# Recognizing a helical surface on a DUF4760 domain-containing protein

A tryptophan in a helix, with both nonpolar and acidic residues nearby, is the landmark of this site on a DUF4760 domain-containing protein. The binder is an antibody Fv. All structures and binding effects described here are inferred by computation, not measured.

Target sequence: MITYTLILQTVGSLTGVATSTSLIIAYRHLRLVNRNSQIAFEDALSREFRQVVNRLPLRALLGESLTDAELSASLTSFYWYFDLTNEQVFLRRHGRVSALTWRNWSEGVERTMRRPAFARAWSELDAGAVGVFNDLRRFVDEGFGADPIEWRSSRARGGSKDSAGLSRSPVRTRQSVRLGRRLSGSIPLAPWRRRSRG

Starting Fv: VH: QVQLQESGGGLVNLGGSMTLSCVASGFTSSRDYFSWVRQTPEKTLELVAAIVVFLDVKYYPDTLKGRVTISRDNAKKTLYLQMSSLNFEDTALYYCARSQDRSYALDYWGQGTTVTVSS VL: DIELTQSPPSLPVSLGDQVSISCRSSQSSYHPLIEPLPHWYLQKPGQSPKLVIYKASNRASGVPDRFSGSGSGTDFTLKISRVAAEDLGLYFCSQTLGLRITFGSGTKLEIK

The prefixes H: and L: mark the binder's heavy and light chains, each numbered sequentially. Target residues, such as that tryptophan, Trp122, carry no prefix. Each candidate is built on the best design so far, called the baseline, and compared with it.

## The acidic surface from Glu124 to Asp141

Candidate 1, with H:R31Y and L:L99S, scores above the starting design and becomes the baseline. In CDR-H1, arginine's salt bridges to Asp126 and Asp141 give way to a tyrosine with no lasting contact. In CDR-L3, a leucine that only grazes Ser123 becomes a serine that hydrogen-bonds to Glu124 through both backbone and side chain. These bonds may offset the lost bridges, but other contacts also rearrange, and neither mutation is tested alone.

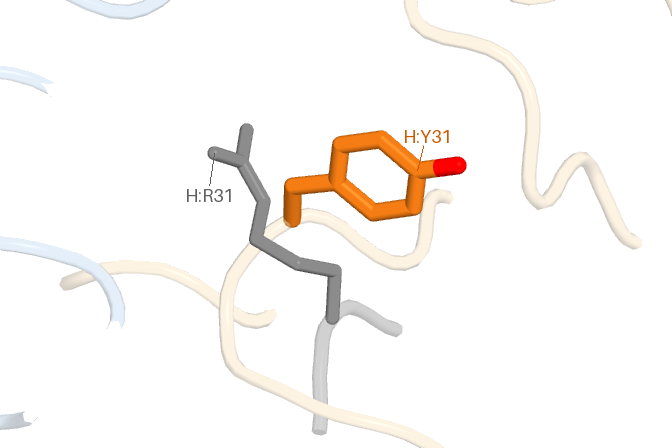
H:R31Y is shown with the old binder laid onto the new pose, the old side chain gray and the new one orange; target residues, blue in close-ups, are too distant to appear here. The close-ups each come from a single predicted structure, whose polar contacts are dashed; only those that persist from model to model count as bonds in the text.

Candidate 2 adds H:F54Q and H:Y104R, and computed binding goes up, so both are kept. In CDR-H2, phenylalanine rests against Val140 and Phe144, whereas glutamine keeps the Val140 contact and hydrogen-bonds to Asp141. In CDR-H3, arginine retains tyrosine's contact with Ala127 and adds a hydrogen bond to the Ser123 backbone. Flexible hydrogen-bond donors plausibly suit this oxygen-rich surface, though their separate contributions are unknown.

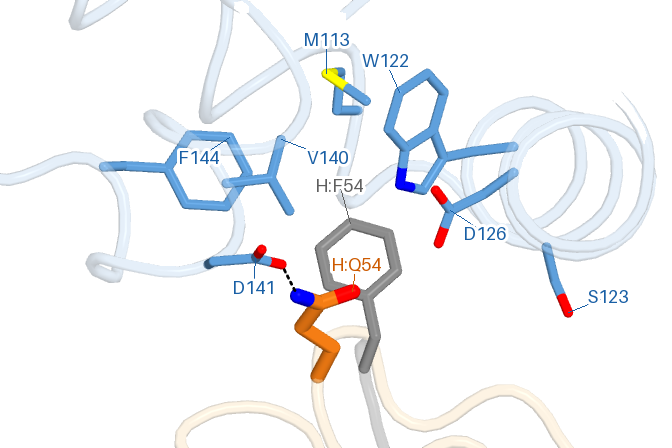
H:F54Q is shown with target residues including Trp122, Val140, Asp141 and Phe144.

With H:S30N and H:R104S, candidate 3 scores about level with the baseline, which stays. H:Ser30 in CDR-H1 only brushes Asp141, and neither new residue holds a contact. Arginine's links to Ser123 and Ala127 disappear at no evident net cost, suggesting that they are dispensable.

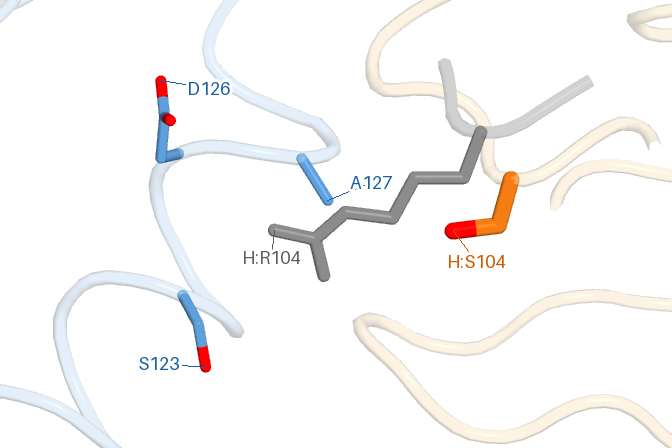
H:R104S is shown beside Ser123, Asp126 and Ala127.

Candidate 4 pairs H:S30P with L:Y30P, and computed binding is essentially unchanged, so neither is kept. H:Pro30 settles against Asp141, which the serine hardly reaches. In CDR-L1, proline gives up tyrosine's hydrogen bond to Glu124 and merely skims Ser72, while L:Arg100 loses its salt bridge to Asp68. Either these polar links matter little or the new packing compensates.

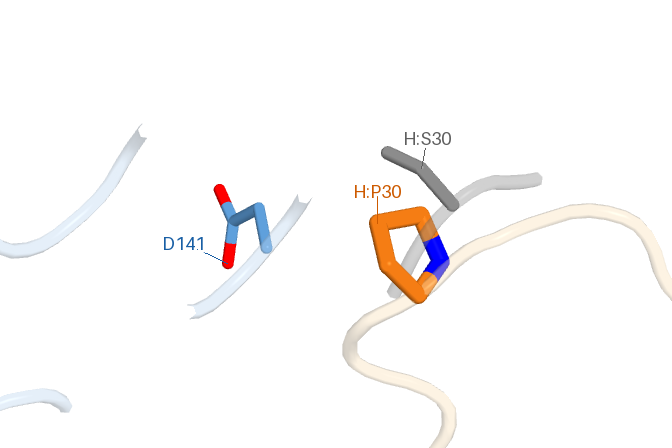
H:S30P is shown next to Asp141.

## CDR-H2 and the patch around Trp122

Candidate 5 carries H:L55F and the reversion L:S99L, and it scores above the baseline and replaces it. H:Leu55 lies against Ala119, Trp122 and Phe144; phenylalanine keeps these partners and also reaches Arg114 and Val140. Its neighbor H:Gln54 trades the Asp141 bond for one from its own backbone to Arg114 and another to the Val140 backbone.

The restored L:Leu99 lacks serine's side-chain bond to Glu124, but keeps the backbone bond and lies along Arg120, Ser123 and Glu124. Fuller nonpolar packing is a reasonable explanation, and either mutation could supply the benefit.

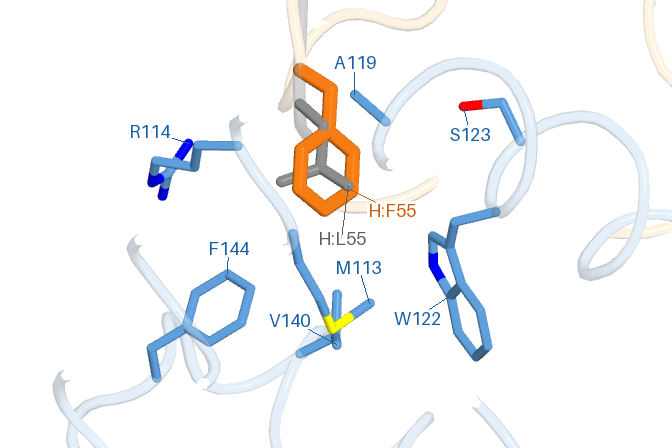
H:L55F is shown among residues including Arg114, Ala119, Trp122, Val140 and Phe144.

H:V57L and H:S103E make candidate 6, which scores far below the baseline and is dropped. H:Val57 fits against Ala119, Arg120 and Ser123, and leucine, though larger, loses Ser123. Glutamate in CDR-H3, like the serine before it, scarcely meets Ala127. Elsewhere, H:Phe55 parts from Val140 and H:Lys65 loses its salt bridge to Asp68. A poorer fit on the helix, added negative charge near an acidic surface, or both may be responsible.

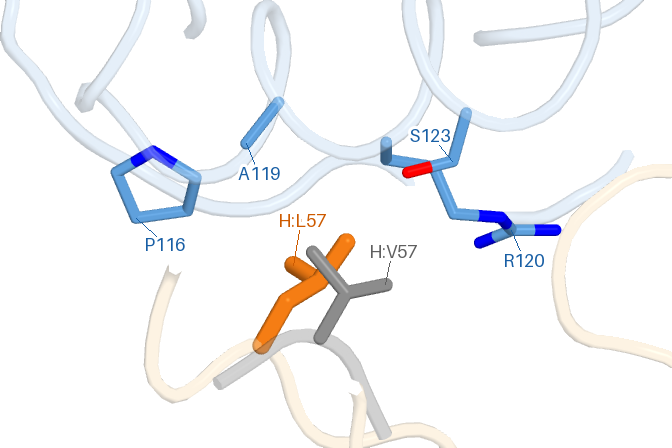
H:V57L is shown with Pro116, Ala119, Arg120 and Ser123.

In candidate 7, with H:S30E and H:F55Y, computed binding goes down and the baseline stands. H:Ser30 hydrogen-bonds to Asp141 in this baseline, while glutamate finds no stable partner, perhaps because the two acids repel. Tyrosine keeps the ring's contacts with Ala119, Trp122 and Val140 but loses Arg114 and Phe144. Accommodating its hydroxyl may seat the ring less well on this largely nonpolar patch.

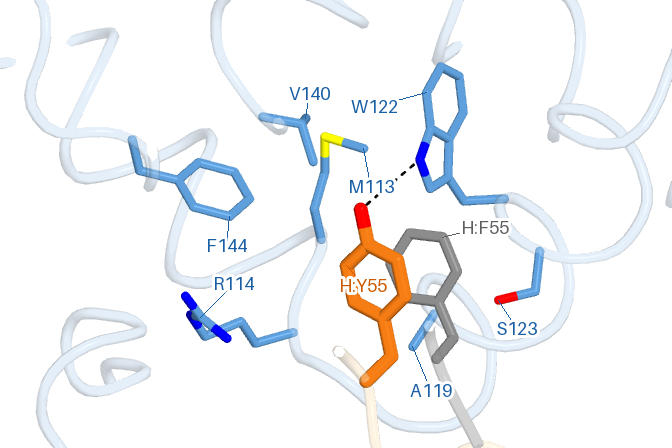
H:F55Y is shown with residues including Arg114, Ala119, Trp122, Val140 and Phe144.

## Ser123 and the surfaces on either side

Candidate 8 combines H:V52L with L:H31L, and computed binding goes down sharply, so both are discarded. In CDR-H2, leucine presses on Ser123, which valine only grazes. In CDR-L1, histidine contacts Ser72 and Leu75 and hydrogen-bonds to the Ser72 backbone. Leucine's side chain cannot make that bond and lies against Leu75, Thr76 and Tyr79. The whole binder shifts, possibly through crowding at Ser123 or loss of the histidine anchor.

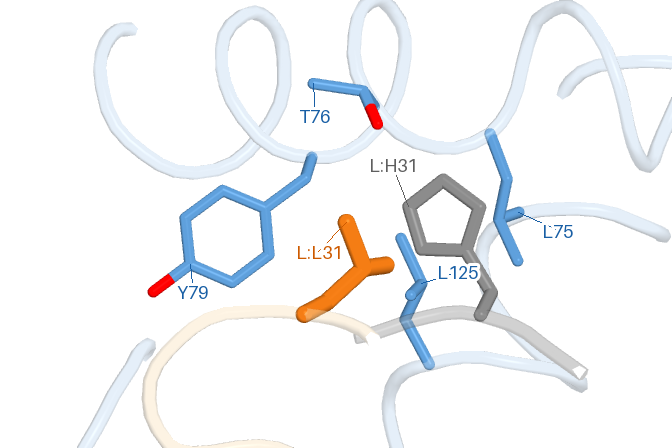
L:H31L is shown near Leu75, Thr76, Tyr79 and Leu125, with the old binder laid onto the new pose.

Candidate 9, bearing H:V52I and H:V57G, scores far below the baseline and is set aside. Isoleucine, like valine, hardly reaches Ser123. Glycine replaces H:Val57's packing with faint contacts to Ala119 and Ser123, and H:Phe55 loses Arg114. Removing a side chain may leave a gap and loosen CDR-H2, although the isoleucine could also contribute.

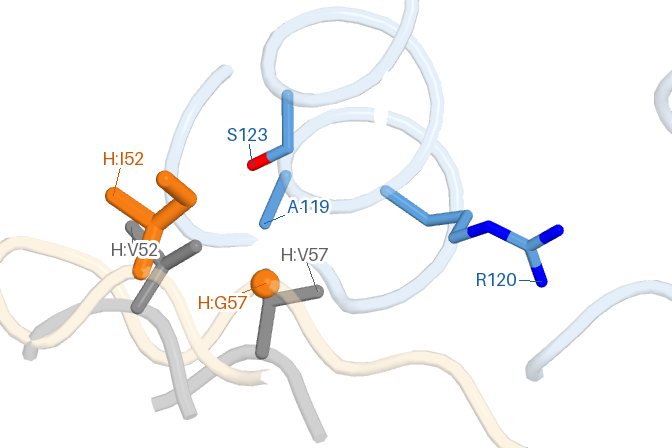
H:V57G and H:V52I are shown with Ala119, Arg120 and Ser123.

For candidate 10, the mutations are H:V52L and H:R102Y; computed binding goes down steeply, and neither is retained. In CDR-H3, H:Arg102 forms salt bridges with Asp126 and Asp141, despite the nearby positive charge of Arg137. Tyrosine preserves the packing and hydrogen-bonds to Asp141, but offers the acids no countercharge. That loss is a plausible cause. However, H:Leu52 again presses on Ser123 and the binder again shifts, so crowding is equally plausible.

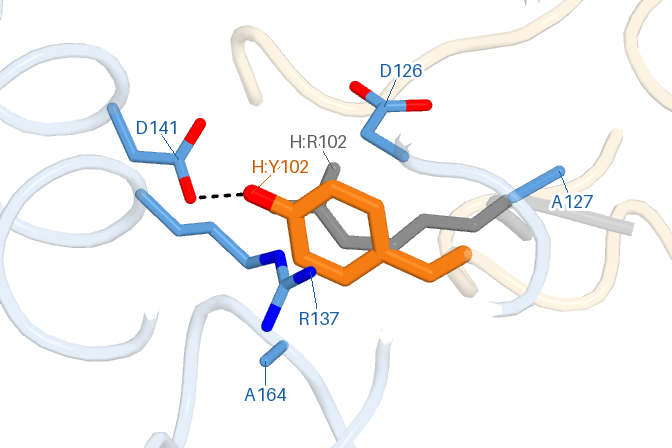
H:R102Y is shown with residues including Asp126, Arg137 and Asp141.

Candidate 11 introduces H:F55Y and H:V57A and scores below the baseline, which remains. Tyrosine now hydrogen-bonds to Trp122 and Asp126 and reaches Ser123, yet again loses Arg114 and Phe144. Alanine is only lightly in touch with valine's partners, Ala119, Arg120 and Ser123. The new hydrogen bonds apparently do not repay the packing lost across the two positions.

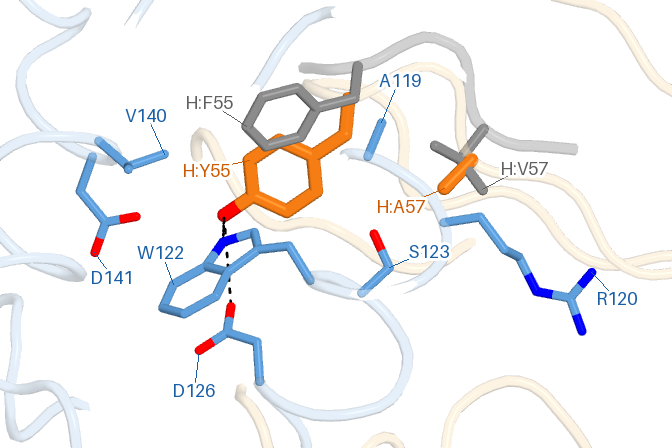
H:F55Y and H:V57A are shown with residues including Ala119, Arg120, Trp122, Ser123 and Asp126.

With H:F55S and H:V57I, candidate 12 scores far below the baseline and is not kept. Serine holds none of phenylalanine's contacts around Trp122, and H:Gln54 loses its bonds to Arg114 and Val140. Isoleucine, though branched like valine, manages only a glancing contact with Ala119. Much of CDR-H2 seems to lose its grip, as might be expected when a broad ring becomes a small polar group.

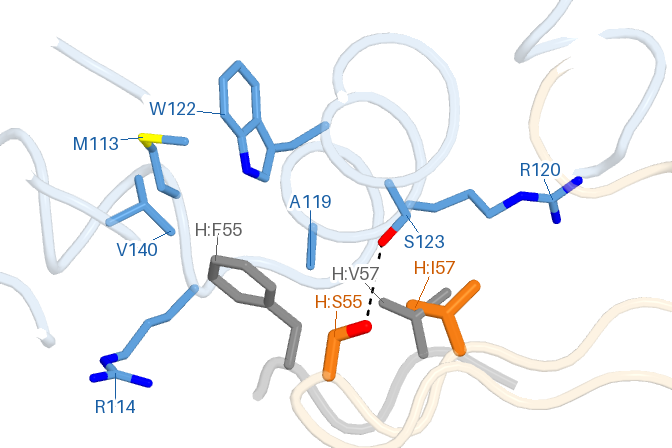
H:F55S and H:V57I are shown with residues including Arg114, Ala119, Trp122 and Val140.

## The rim near Asp141 and Val130

Candidate 13 joins the reversion H:Y31R to L:L97A, and computed binding holds about steady, leaving the baseline in place. H:Tyr31 by now rests on Asp141; arginine does the same and adds a salt bridge, with no evident net benefit. In CDR-L3, leucine and alanine alike only skim Glu124. Both positions appear to tolerate these exchanges.

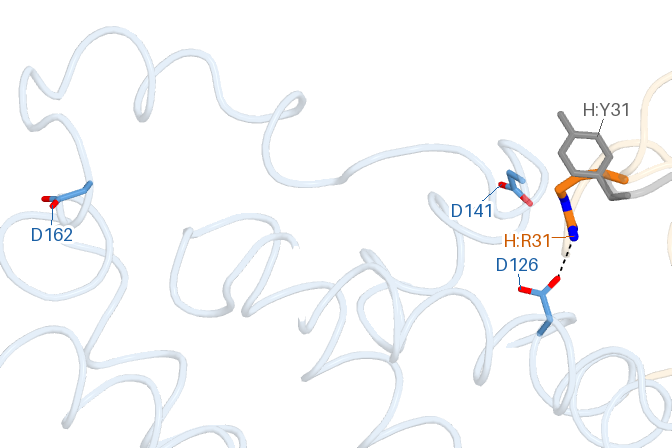
H:Y31R is shown with Asp126, Asp141 and Asp162.

Candidate 14, with L:E35M and L:L97P, scores below the baseline and is dropped. In CDR-L1, glutamate's faint contact with Val130 becomes methionine's faint contact with Gly128, and proline, like leucine, hardly meets Glu124. The contacts do not explain the result, though proline might constrain CDR-L3 unfavorably.

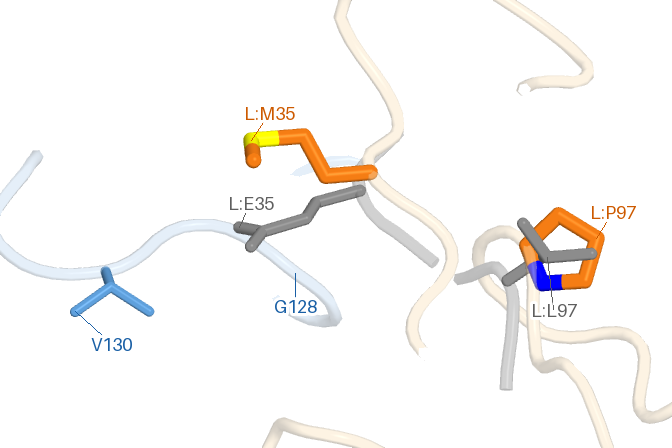
L:E35M and L:L97P are shown with Gly128 and Val130.

## The interface as a whole

The best design is candidate 5, which scores far above the starting Fv and has a confidently predicted interface. It carries H:R31Y, H:F54Q, H:L55F and H:Y104R, with the light chain back at its original sequence.

Final Fv: VH: QVQLQESGGGLVNLGGSMTLSCVASGFTSSYDYFSWVRQTPEKTLELVAAIVVQFDVKYYPDTLKGRVTISRDNAKKTLYLQMSSLNFEDTALYYCARSQDRSRALDYWGQGTTVTVSS VL: DIELTQSPPSLPVSLGDQVSISCRSSQSSYHPLIEPLPHWYLQKPGQSPKLVIYKASNRASGVPDRFSGSGSGTDFTLKISRVAAEDLGLYFCSQTLGLRITFGSGTKLEIK

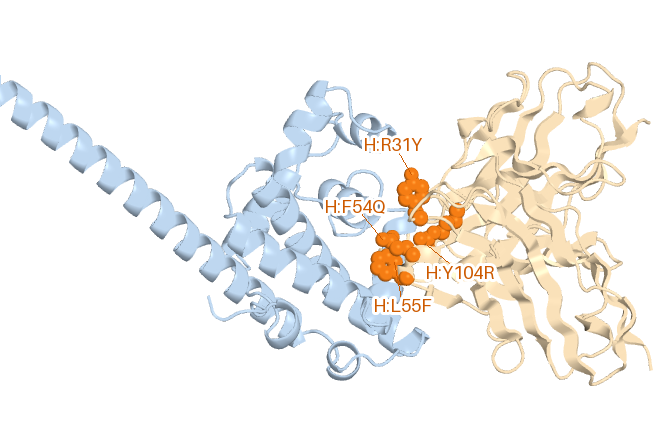
The final complex is shown with the target pale blue, the binder pale orange and side chains that differ from the start as orange spheres.

The predictions favor a closely fitted CDR-H2: H:Phe55 on the patch around Trp122, compact H:Val57 against Ala119, Arg120 and Ser123, and polar H:Gln54 bonding alongside them. They also favor keeping the positive H:Arg102 between Asp126 and Asp141, and the hydrogen-bonding L:His31 at Ser72. Nonpolar L:Leu33 and L:Ile34 cover Leu75, and L:Arg100 pairs with Asp68 and Glu124, though these residues are never varied. H:Tyr31, H:Arg104 and L:Tyr30 appear more forgiving.

Because the mutations come in pairs, each positional preference remains an inference. On that footing, the predictions favor avoiding extra bulk at H:Val52, a larger or smaller replacement for H:Val57, a hydroxyl-bearing replacement for H:Phe55, loss of the charge at H:Arg102, and new acidic side chains near Asp126 and Asp141.